Engineer: The target is acyl-CoA thioester hydrolase from Leptospira: MGAVLKKSEFDFSYTFRVRYAECDAQGIVFNANYLTYFDVGITEYFRAHGLPYGESSERLGLDFHVIHCSIDFKSPARFDEEVSVYVRGGFSGVKIFWDLAVYREETPLCSASLVYACVEIPGGGLKRIPPEVARTLGLNER

The starting antibody Fv, numbered sequentially along each chain, is: VH: QVQLVQSGAEVKKPGASVKVSCKAFGYNFTNYYMHWVRQAPGQGLEWVGWIFPGSGKTNYAQKFQGRVTMTRDTSISTAYMELSRLRSDDTAVYYCARTLPYSTAFAIWGQGTMVTVSS VL: DIQMTQSPSSVSASVGDRVTIACRASESVLLNLNWYQQRPGKAPQLLIYAIDKLESGVPSRFSGSGSGTDFTLTINSLQPEDFATYYCQQSQIYSFTFGGGTKLEIK

Here is the predicted structure of the unmutated complex.
Amino acid sequence: MGAVLKKSEFDFSYTFRVRYAECDAQGIVFNANYLTYFDVGITEYFRAHGLPYGESSERLGLDFHVIHCSIDFKSPARFDEEVSVYVRGGFSGVKIFWDLAVYREETPLCSASLVYACVEIPGGGLKRIPPEVARTLGLNER
Amino acid sequence: QVQLVQSGAEVKKPGASVKVSCKAFGYNFTNYYMHWVRQAPGQGLEWVGWIFPGSGKTNYAQKFQGRVTMTRDTSISTAYMELSRLRSDDTAVYYCARTLPYSTAFAIWGQGTMVTVSS
Amino acid sequence: DIQMTQSPSSVSASVGDRVTIACRASESVLLNLNWYQQRPGKAPQLLIYAIDKLESGVPSRFSGSGSGTDFTLTINSLQPEDFATYYCQQSQIYSFTFGGGTKLEIK
């Protein structure tokens, strides 16, 4: 579900500079590196909501695995540009649904949807998103 | 080096509006939630709402819904809180506060802005 | 909204005493329970976040504990600079609520 969202529909973003190693021979960010940018955005989302990954997994006995991603590329990014990853999340059952966009200022560079499945640790069995976790991460039920 | 500097004290009459500013220094303004908290004289702390400067999205405490507007200007790293239809019980010190990088706790506080509402 | 009930509202104590302040939430909070210190005329300062984690620069005589709905701030071996008002706070993203405060005074 790669919905095209306006910047104002996201409640979180993380801004960073494009690094030289992220660019391909054409001088633009290689498409696969946008997956890394999405991971940065989601990781910083968890951190900012008081559930830093790793530490919170240990305390809560749960973890998340990527089970789906779709990406629509719109415009390239280049070395040393500032880009922002915009993040919004919802949930249903065992899944978190991430809406993502990358912007350079007001220019959309790509949009994406990404799905996490929640599992318990140890064991790896699927686990419904606990209501208190959804509330802490600001996730709306879908 | 990280700090929040607020605008100066205001004296207002009932029915007026006030707009308090909070300028951020020493960090990336768009990466952190900015909160507003008030404290009436001799009273406890009361959360007013937050803005996320990167998106401009806001969330207000129910008590202030319809009377408060939070905005920001990212070009000067400044957040604003405007409170309208002021009443005498809006007399308070108003603080801006930024969260920790890794928590929703309020780690960095502005110095506070006294808003006095009297006839 | 989650209500935060803090007790006592005030406590008198001497330097060297151990002081305990309680905070109760009307619903379970996860890890988003924080404690602040406020000296007269000053902005609040963060003491403890995530229930039991000390903020940088906070003396080890401060500690936090609890889970679910019941939380405690403990000050061991009270010092003169500890006479202040203390607030608990739940800080989930859509709702932020402070306790009513506990004023700690010299006996």
């Amino acid at each position: 579900m790669g919905a095209v969202l306006k910047k104002s529909e996201f409640d979180f973003s993380y801004t960073f500079r494009v690094r030289y190693a992220e660019c391909d021979a054409q001088g633009i960010v290689f498409n696969a590196n946008y997956l890394t940018y999405f991971d940065v955005g989601i990781t910083e989302y968890f951190r900012a909501h008081g559930l830093p990954y790793g530490e919170s997994s240990e305390r809560l006995g749960l973890d998340f695995h990527v089970i789906h991603c779709s990406i629509d590329f719109k415009s390239p990014a280049r070395f040393d540009e500032e880009v922002s990853v915009y993040v919004r999340g919802g949930f249903s059952g065992v899944k978190i649904f991430w809406d993502l966009a990358v912007y350079r200022e007001e220019t959309p560079l790509c949009s994406a949807s990404l799905v996490y499945a929640c599992v318990e640790i140890p064991g790896g069995g699927l686990k419904r998103i606990p209501p208190e976790v959804a509330r802490t991460l600001g996730l709306n039920e879908r | 080096q990280v700090q929040l500097v607020q605008s100066g004290a205001e004296v207002k009459k009932p029915g007026a509006s006030v707009k308090v500013s909070c300028k951020a220094f020493g960090y990336n303004f768009t990466n952190y939630y900015m909160h507003w908290v008030r404290q009436a004289p001799g009273q406890g702390l009361e959360w007013v709402g937050w803005i996320f400067p990167g998106s401009g999205k806001t969330n207000y405490a129910q008590k202030f819904q319809g009377r408060v507007t939070m905005t920001r200007d990212t070009s000067i790293s400044t957040a604003y809180m405007e409170l309208s239809r002021l009443r005498s019980d809006d007399t308070a010190v108003y603080y801006c506060a930024r969260t920790l990088p890794y928590s929703t706790a309020f780690a960095i506080w502005g110095q506070g802005t006294m808003v006095t509402v009297s006839s | 909204d989650i209500q935060m009930t803090q007790s006592p509202s005030s406590v008198s104590a001497s330097v060297g005493d151990r002081v305990t302040i309680a905070c109760r939430a009307s619903e379970s909070v996860l890890l988003n329970l924080n404690w602040y210190q406020q000296r007269p005329g000053k902005a609040p300062q963060l003491l403890i976040y995530a229930i039991d984690k000390l903020e940088s620069g906070v003396p080890s005589r401060f500690s936090g504990s609890g889970s679910g709905t019941d939380f405690t701030l403990t000050i061991n071996s009270l010092q003169p600079e500890d006479f202040a008002t203390y607030y608990c706070q739940q800080s989930q993203i859509y709702s932020f609520t402070f306790g009513g405060g506990t004023k700690l005074e010299i006996k």

Analyst: The structures here are computed, and every binding effect is a prediction rather than a measurement.

Engineer: For the first round, give a verdict on VH F52→M + G54→Q: tighter, looser or the same?

Analyst: Looser, by prediction. In CDR-H2, VH F52 rests against target F12 and S13, and the VH G54 backbone hydrogen-bonds to target Y86. Methionine trades target F12 for D11, while glutamine lies against target S13 and Y86 and bonds to S84 instead. VH Y33 also loses target H49, and new CDR-L3 contacts apparently don't compensate. Neither edit can be blamed alone, and the starting design remains the incumbent.

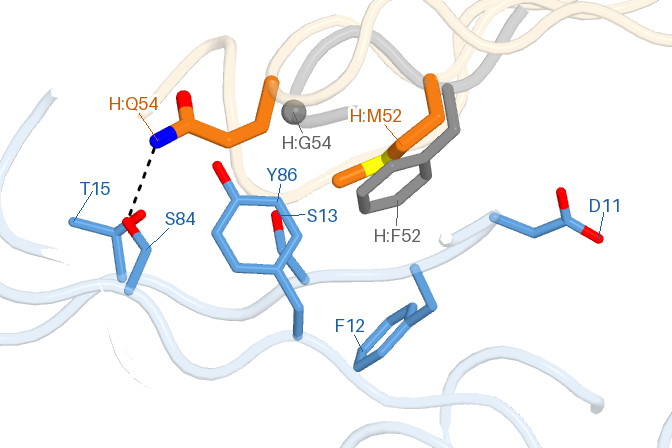
VH F52→M + G54→Q, with old side chains gray, new ones orange, and target residues including F12, S13, S84 and Y86 blue. Dashes in these pictures mark polar contacts in a single prediction; the text counts only contacts that most of the models share.

Engineer: Which direction does binding move with VH F52→Y?

Analyst: Predicted binding stays about flat. Tyrosine keeps the ring against target F12 and S13 and adds a hydrogen bond to the S13 backbone. Meanwhile, the target D11 backbone gains a bond from VH S55 and loses the one from VH Y33. The changes seem to balance, and the edit isn't kept.

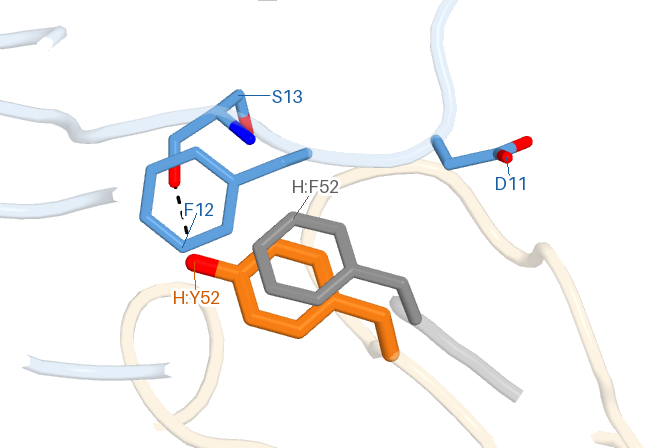
VH F52→Y beside target D11, F12 and S13.

Engineer: Imagine the incumbent with only VH F52→G. How would its affinity compare?

Analyst: Its predicted affinity is comparable. Removing the ring gives up the packing with target F12 and S13, leaving a glancing contact with D11. The contacts don't explain why that costs so little, but the ring appears dispensable. The incumbent stands.

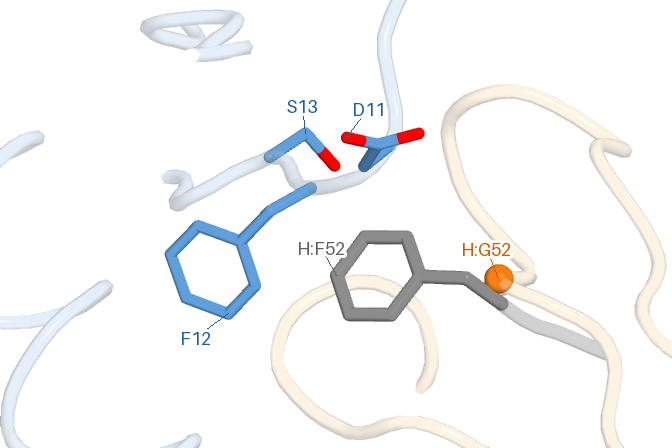
VH F52→G with target D11, F12 and S13.

Engineer: Does VL A50→E sacrifice binding strength?

Analyst: No, modelled strength is roughly preserved. This CDR-L2 alanine only grazes target R59. Glutamate puts a negative charge near target E55, and hydrogen bonds disappear between VH Y33 and target D11 and between VL Q92 and target R135. That looks unfavourable, so the contacts leave the tolerance unexplained. Alanine stays.

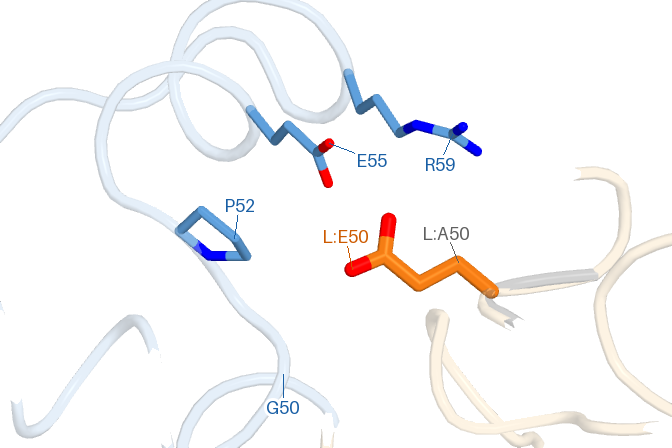
VL A50→E near target E55 and R59.

Engineer: How would you characterise the impact of VH F52→Y + G54→R on the bound state?

Analyst: It is greatly destabilised in the prediction. The incumbent uses these positions to reach target F12, S13 and Y86, but the variant can't be placed reliably enough to read its contacts. Tyrosine alone is tolerated, so suspicion falls on arginine or the combination. Both edits are dropped.

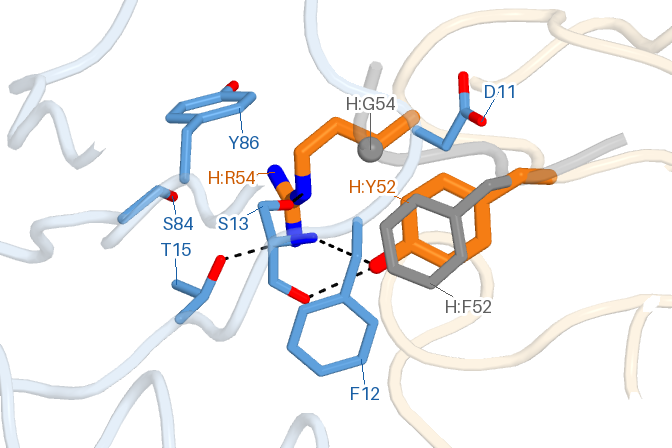
VH F52→Y + G54→R with target residues including F12, S13 and Y86.

Engineer: Tighter, looser or the same with VH S55→R + S103→N?

Analyst: Much looser, as modelled. In CDR-H2, arginine keeps serine's bond to the target F10 backbone and reaches K7 and Y86, but VH G54 loses its bond to target Y86. In CDR-H3, the backbone-to-backbone bond between VH S103 and target R47 gives way to a faint touch. VH Y33 also loses its bond to target D11 and its packing against H49. With both loops changed, this round can't apportion the damage, and neither edit is kept.

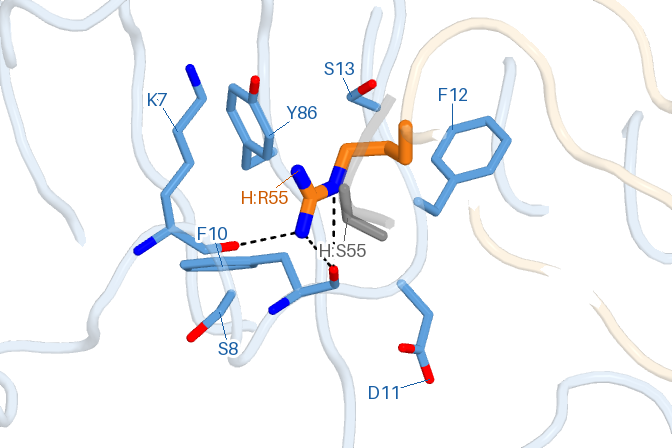
VH S55→R among target residues including K7, F10 and Y86.

Engineer: Which way does binding go with VL L30→R?

Analyst: Sharply downward, by prediction. This CDR-L1 leucine nestles among target L51, L60, E132 and V133, a largely hydrophobic patch. The variant has no trustworthy placement, so its contacts are unknown. Burying a charged group there is probably costly, even with target E132 nearby. Leucine stays.

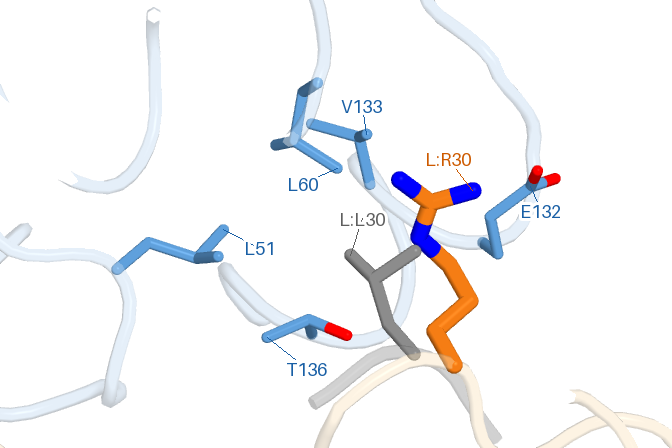
VL L30→R, laid onto the earlier design's pose, with target L51, L60, E132 and V133.

Engineer: Suppose the only difference from the incumbent is VH F52→W. How does affinity compare?

Analyst: It is expected to be roughly unchanged. Tryptophan still covers target F12 and S13, extends to D11 and hydrogen-bonds to S13, while VH N31 gains a bond to target T15. Since glycine, tyrosine and tryptophan all fare like phenylalanine, side-chain size seems to matter little here. The incumbent holds.

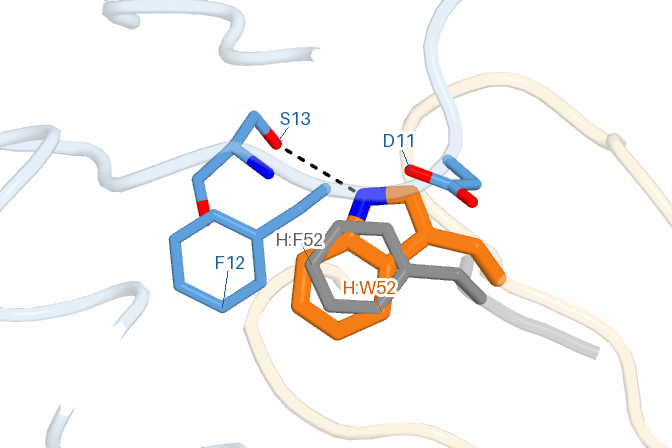
VH F52→W alongside target D11, F12 and S13.

Engineer: Does VH G54→R on its own cost binding strength?

Analyst: Yes, a great deal of predicted strength is lost. Glycine's backbone bonds to target Y86, whereas the variant yields no dependable bound structure. Arginine is thus enough to account for the earlier loss alongside VH F52→Y. The loop may need glycine's small size or backbone freedom, which would also fit the round with glutamine here. Glycine stays.

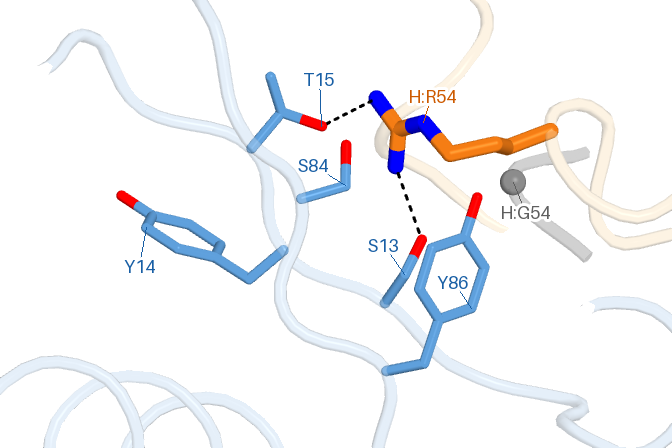
VH G54→R with target residues including S13, S84 and Y86.

Engineer: What does VH T30→S + VL Q92→E do to the bound state?

Analyst: It is predicted to be stabilised, and this becomes the incumbent. In CDR-H1, serine gives up threonine's hydrogen bond to target T15 and merely brushes S13. In CDR-L3, glutamate bonds to target T136, replacing glutamine's bond and packing with R135. VL N32 gains a bond to the target H49 backbone, while VH Y33 loses its bond to that histidine. A negative charge near target R135 may help, but neither edit can be credited separately.

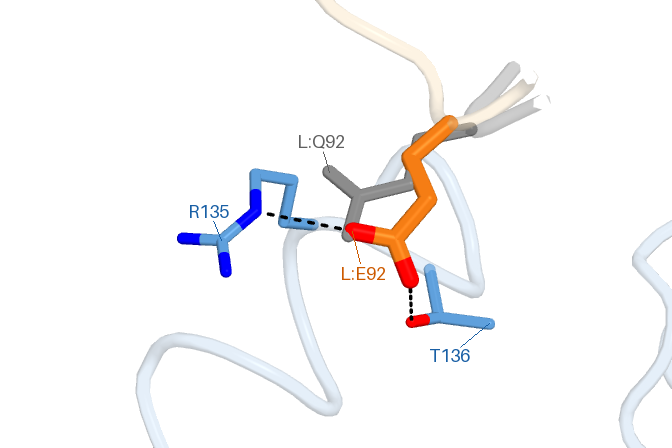
VL Q92→E beside target R135 and T136.

Engineer: What's the verdict on VH T104→V: tighter, looser or the same?

Analyst: Looser than the new incumbent, as computed. Both side chains sit against target H49 from CDR-H3, so the contacts don't explain the drop. Valine has nearly threonine's shape but lacks its hydroxyl, suggesting that polarity matters here. Threonine stays.

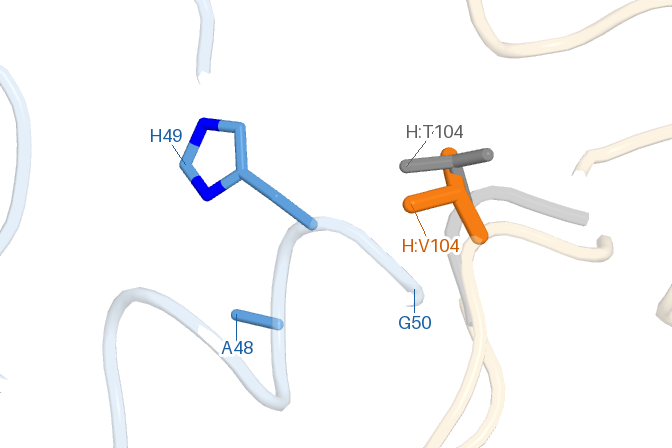
VH T104→V with target A48, H49 and G50.

Engineer: Where does binding move with VL S28→T?

Analyst: Essentially nowhere, in the prediction. This CDR-L1 position hydrogen-bonds to target R135 through its backbone before and after, which is probably why an extra methyl group matters little. The edit isn't carried forward.

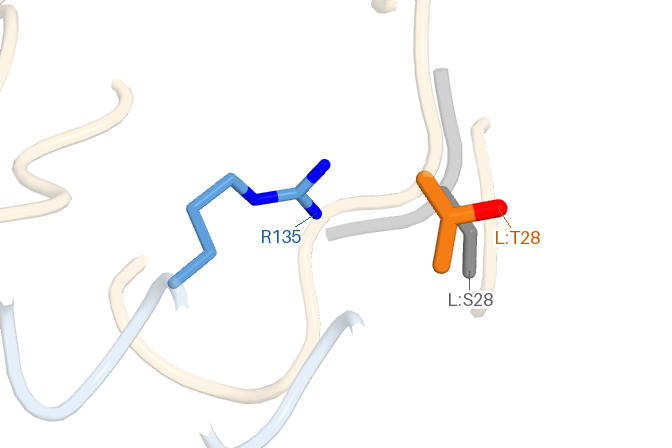
VL S28→T next to target R135.

Engineer: Picture the incumbent with just VH S55→R. How would its affinity compare?

Analyst: Its predicted affinity is lower. Arginine retains the bond to the target F10 backbone, adds one to the K7 backbone, and lies against target K7, D11, F12 and Y86. However, it brings positive charge close to that lysine, and VH G54 again loses its bond to target Y86. Those costs plausibly outweigh the extra contact, so serine stays.

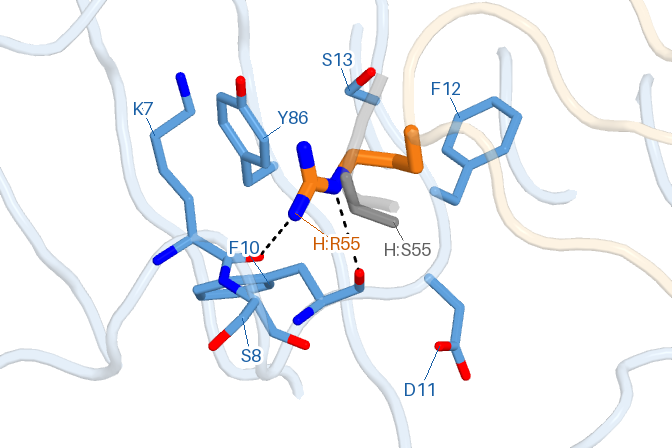
VH S55→R with target residues including K7, F10, D11 and Y86.

Engineer: Is binding strength sacrificed by VH Y33→R?

Analyst: No, modelled strength improves. This CDR-H1 tyrosine bonds to the target D11 backbone and leans on F12 and H49. Arginine gives up that packing but keeps the backbone bond, forms a salt bridge with target D11 and hydrogen-bonds to H49. VH W50 now meets target D11 too, while VH N31 swaps target Y14 and the T15 backbone for bonds to the S13 and T15 side chains. The charge pairing probably drives the gain, and the edit joins the incumbent.

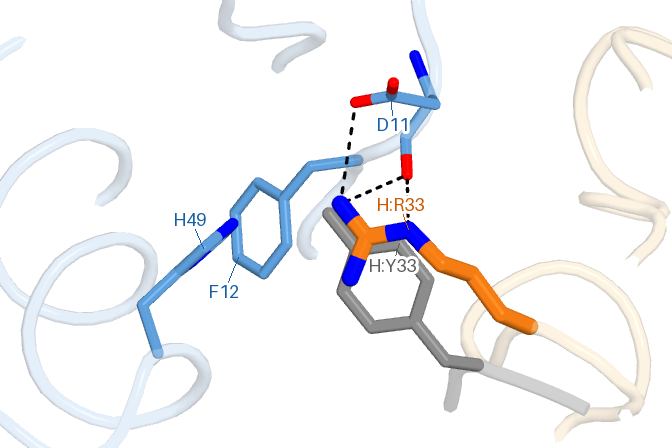
VH Y33→R with target D11, F12 and H49.

Engineer: How does VL K53→R affect the bound state?

Analyst: Its computed stability is about the same. Either residue forms a salt bridge from CDR-L2 to target E55. Arginine also approaches the positively charged target R59, which may cancel any benefit. Lysine stays.

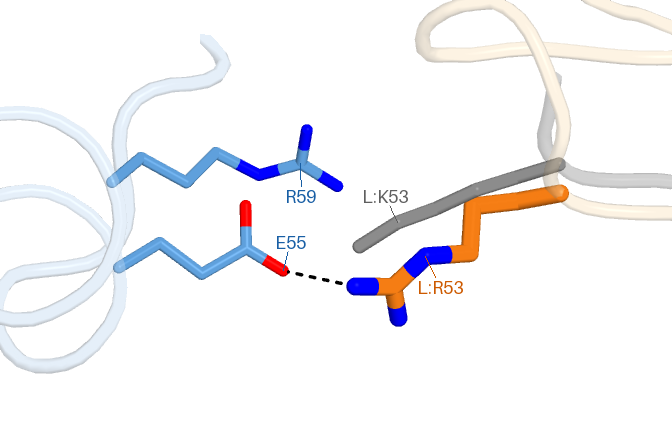
VL K53→R near target E55 and R59.

Engineer: Is binding tighter, looser or the same with VH N31→D?

Analyst: Tighter, by prediction. In CDR-H1, aspartate keeps asparagine's hydrogen bonds to target S13 and T15, and recovers the packing against Y14 and the bond to the T15 backbone. A carboxylate is a strong acceptor, which may suit these hydroxyl and backbone donors. VH R33 loses its bond to target H49, apparently an affordable loss. The edit is kept.

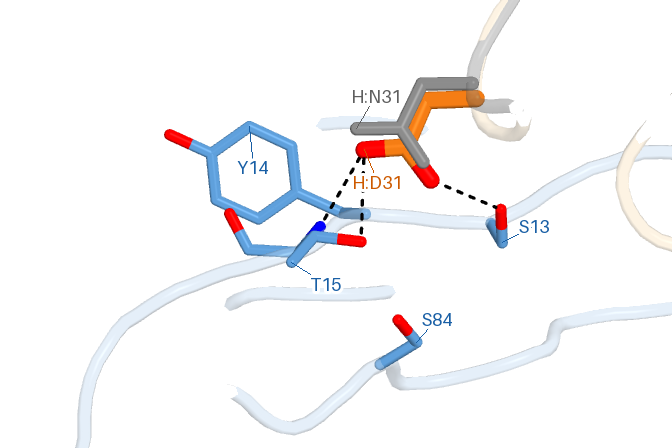
VH N31→D with target S13, Y14, T15 and S84.

Engineer: Which design is best overall?

Analyst: The one carrying VH T30→S + N31→D + Y33→R and VL Q92→E, which is predicted to bind far better than the start: VH: QVQLVQSGAEVKKPGASVKVSCKAFGYNFSDYRMHWVRQAPGQGLEWVGWIFPGSGKTNYAQKFQGRVTMTRDTSISTAYMELSRLRSDDTAVYYCARTLPYSTAFAIWGQGTMVTVSS VL: DIQMTQSPSSVSASVGDRVTIACRASESVLLNLNWYQQRPGKAPQLLIYAIDKLESGVPSRFSGSGSGTDFTLTINSLQPEDFATYYCQQSEIYSFTFGGGTKLEIK

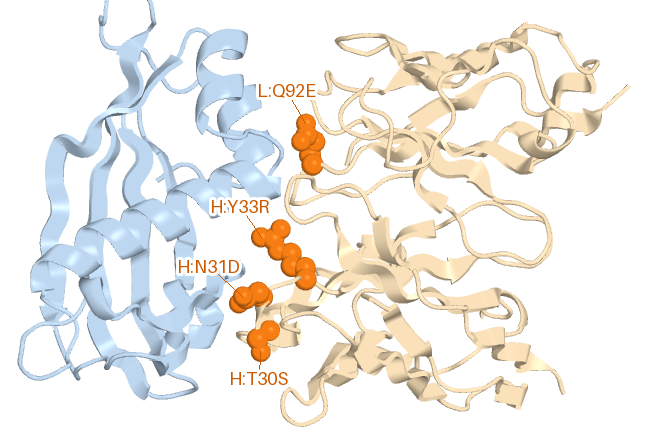
The whole final complex, with the target pale blue, the binder pale orange and side chains that differ from the start as orange spheres.

Engineer: So what does this target want from a binder?

Analyst: The predictions favour matched charges and hydrogen bonds alongside a hydrophobic anchor. In the confidently modelled final complex, VH R33 and K57 form salt bridges with target D11, and VL K53 pairs with target E55. VL E92 now pairs with target R135, though its benefit is never separated from that of VH S30. At VH 31, a short acidic side chain suits target S13 and T15.

They also favour keeping VL L30 hydrophobic against target E132 and V133, threonine at VH 104 against target H49, and the small VH G54 and S55. VH 52 tolerates very different sizes, and the edits at VL 28, 50 and 53 bring no clear gain.

Avoid arginine at VL 30, VH 54 or VH 55, and valine at VH 104. Added charge is predicted to help where the target offers a complementary partner, and extra contact alone is no promise of tighter binding.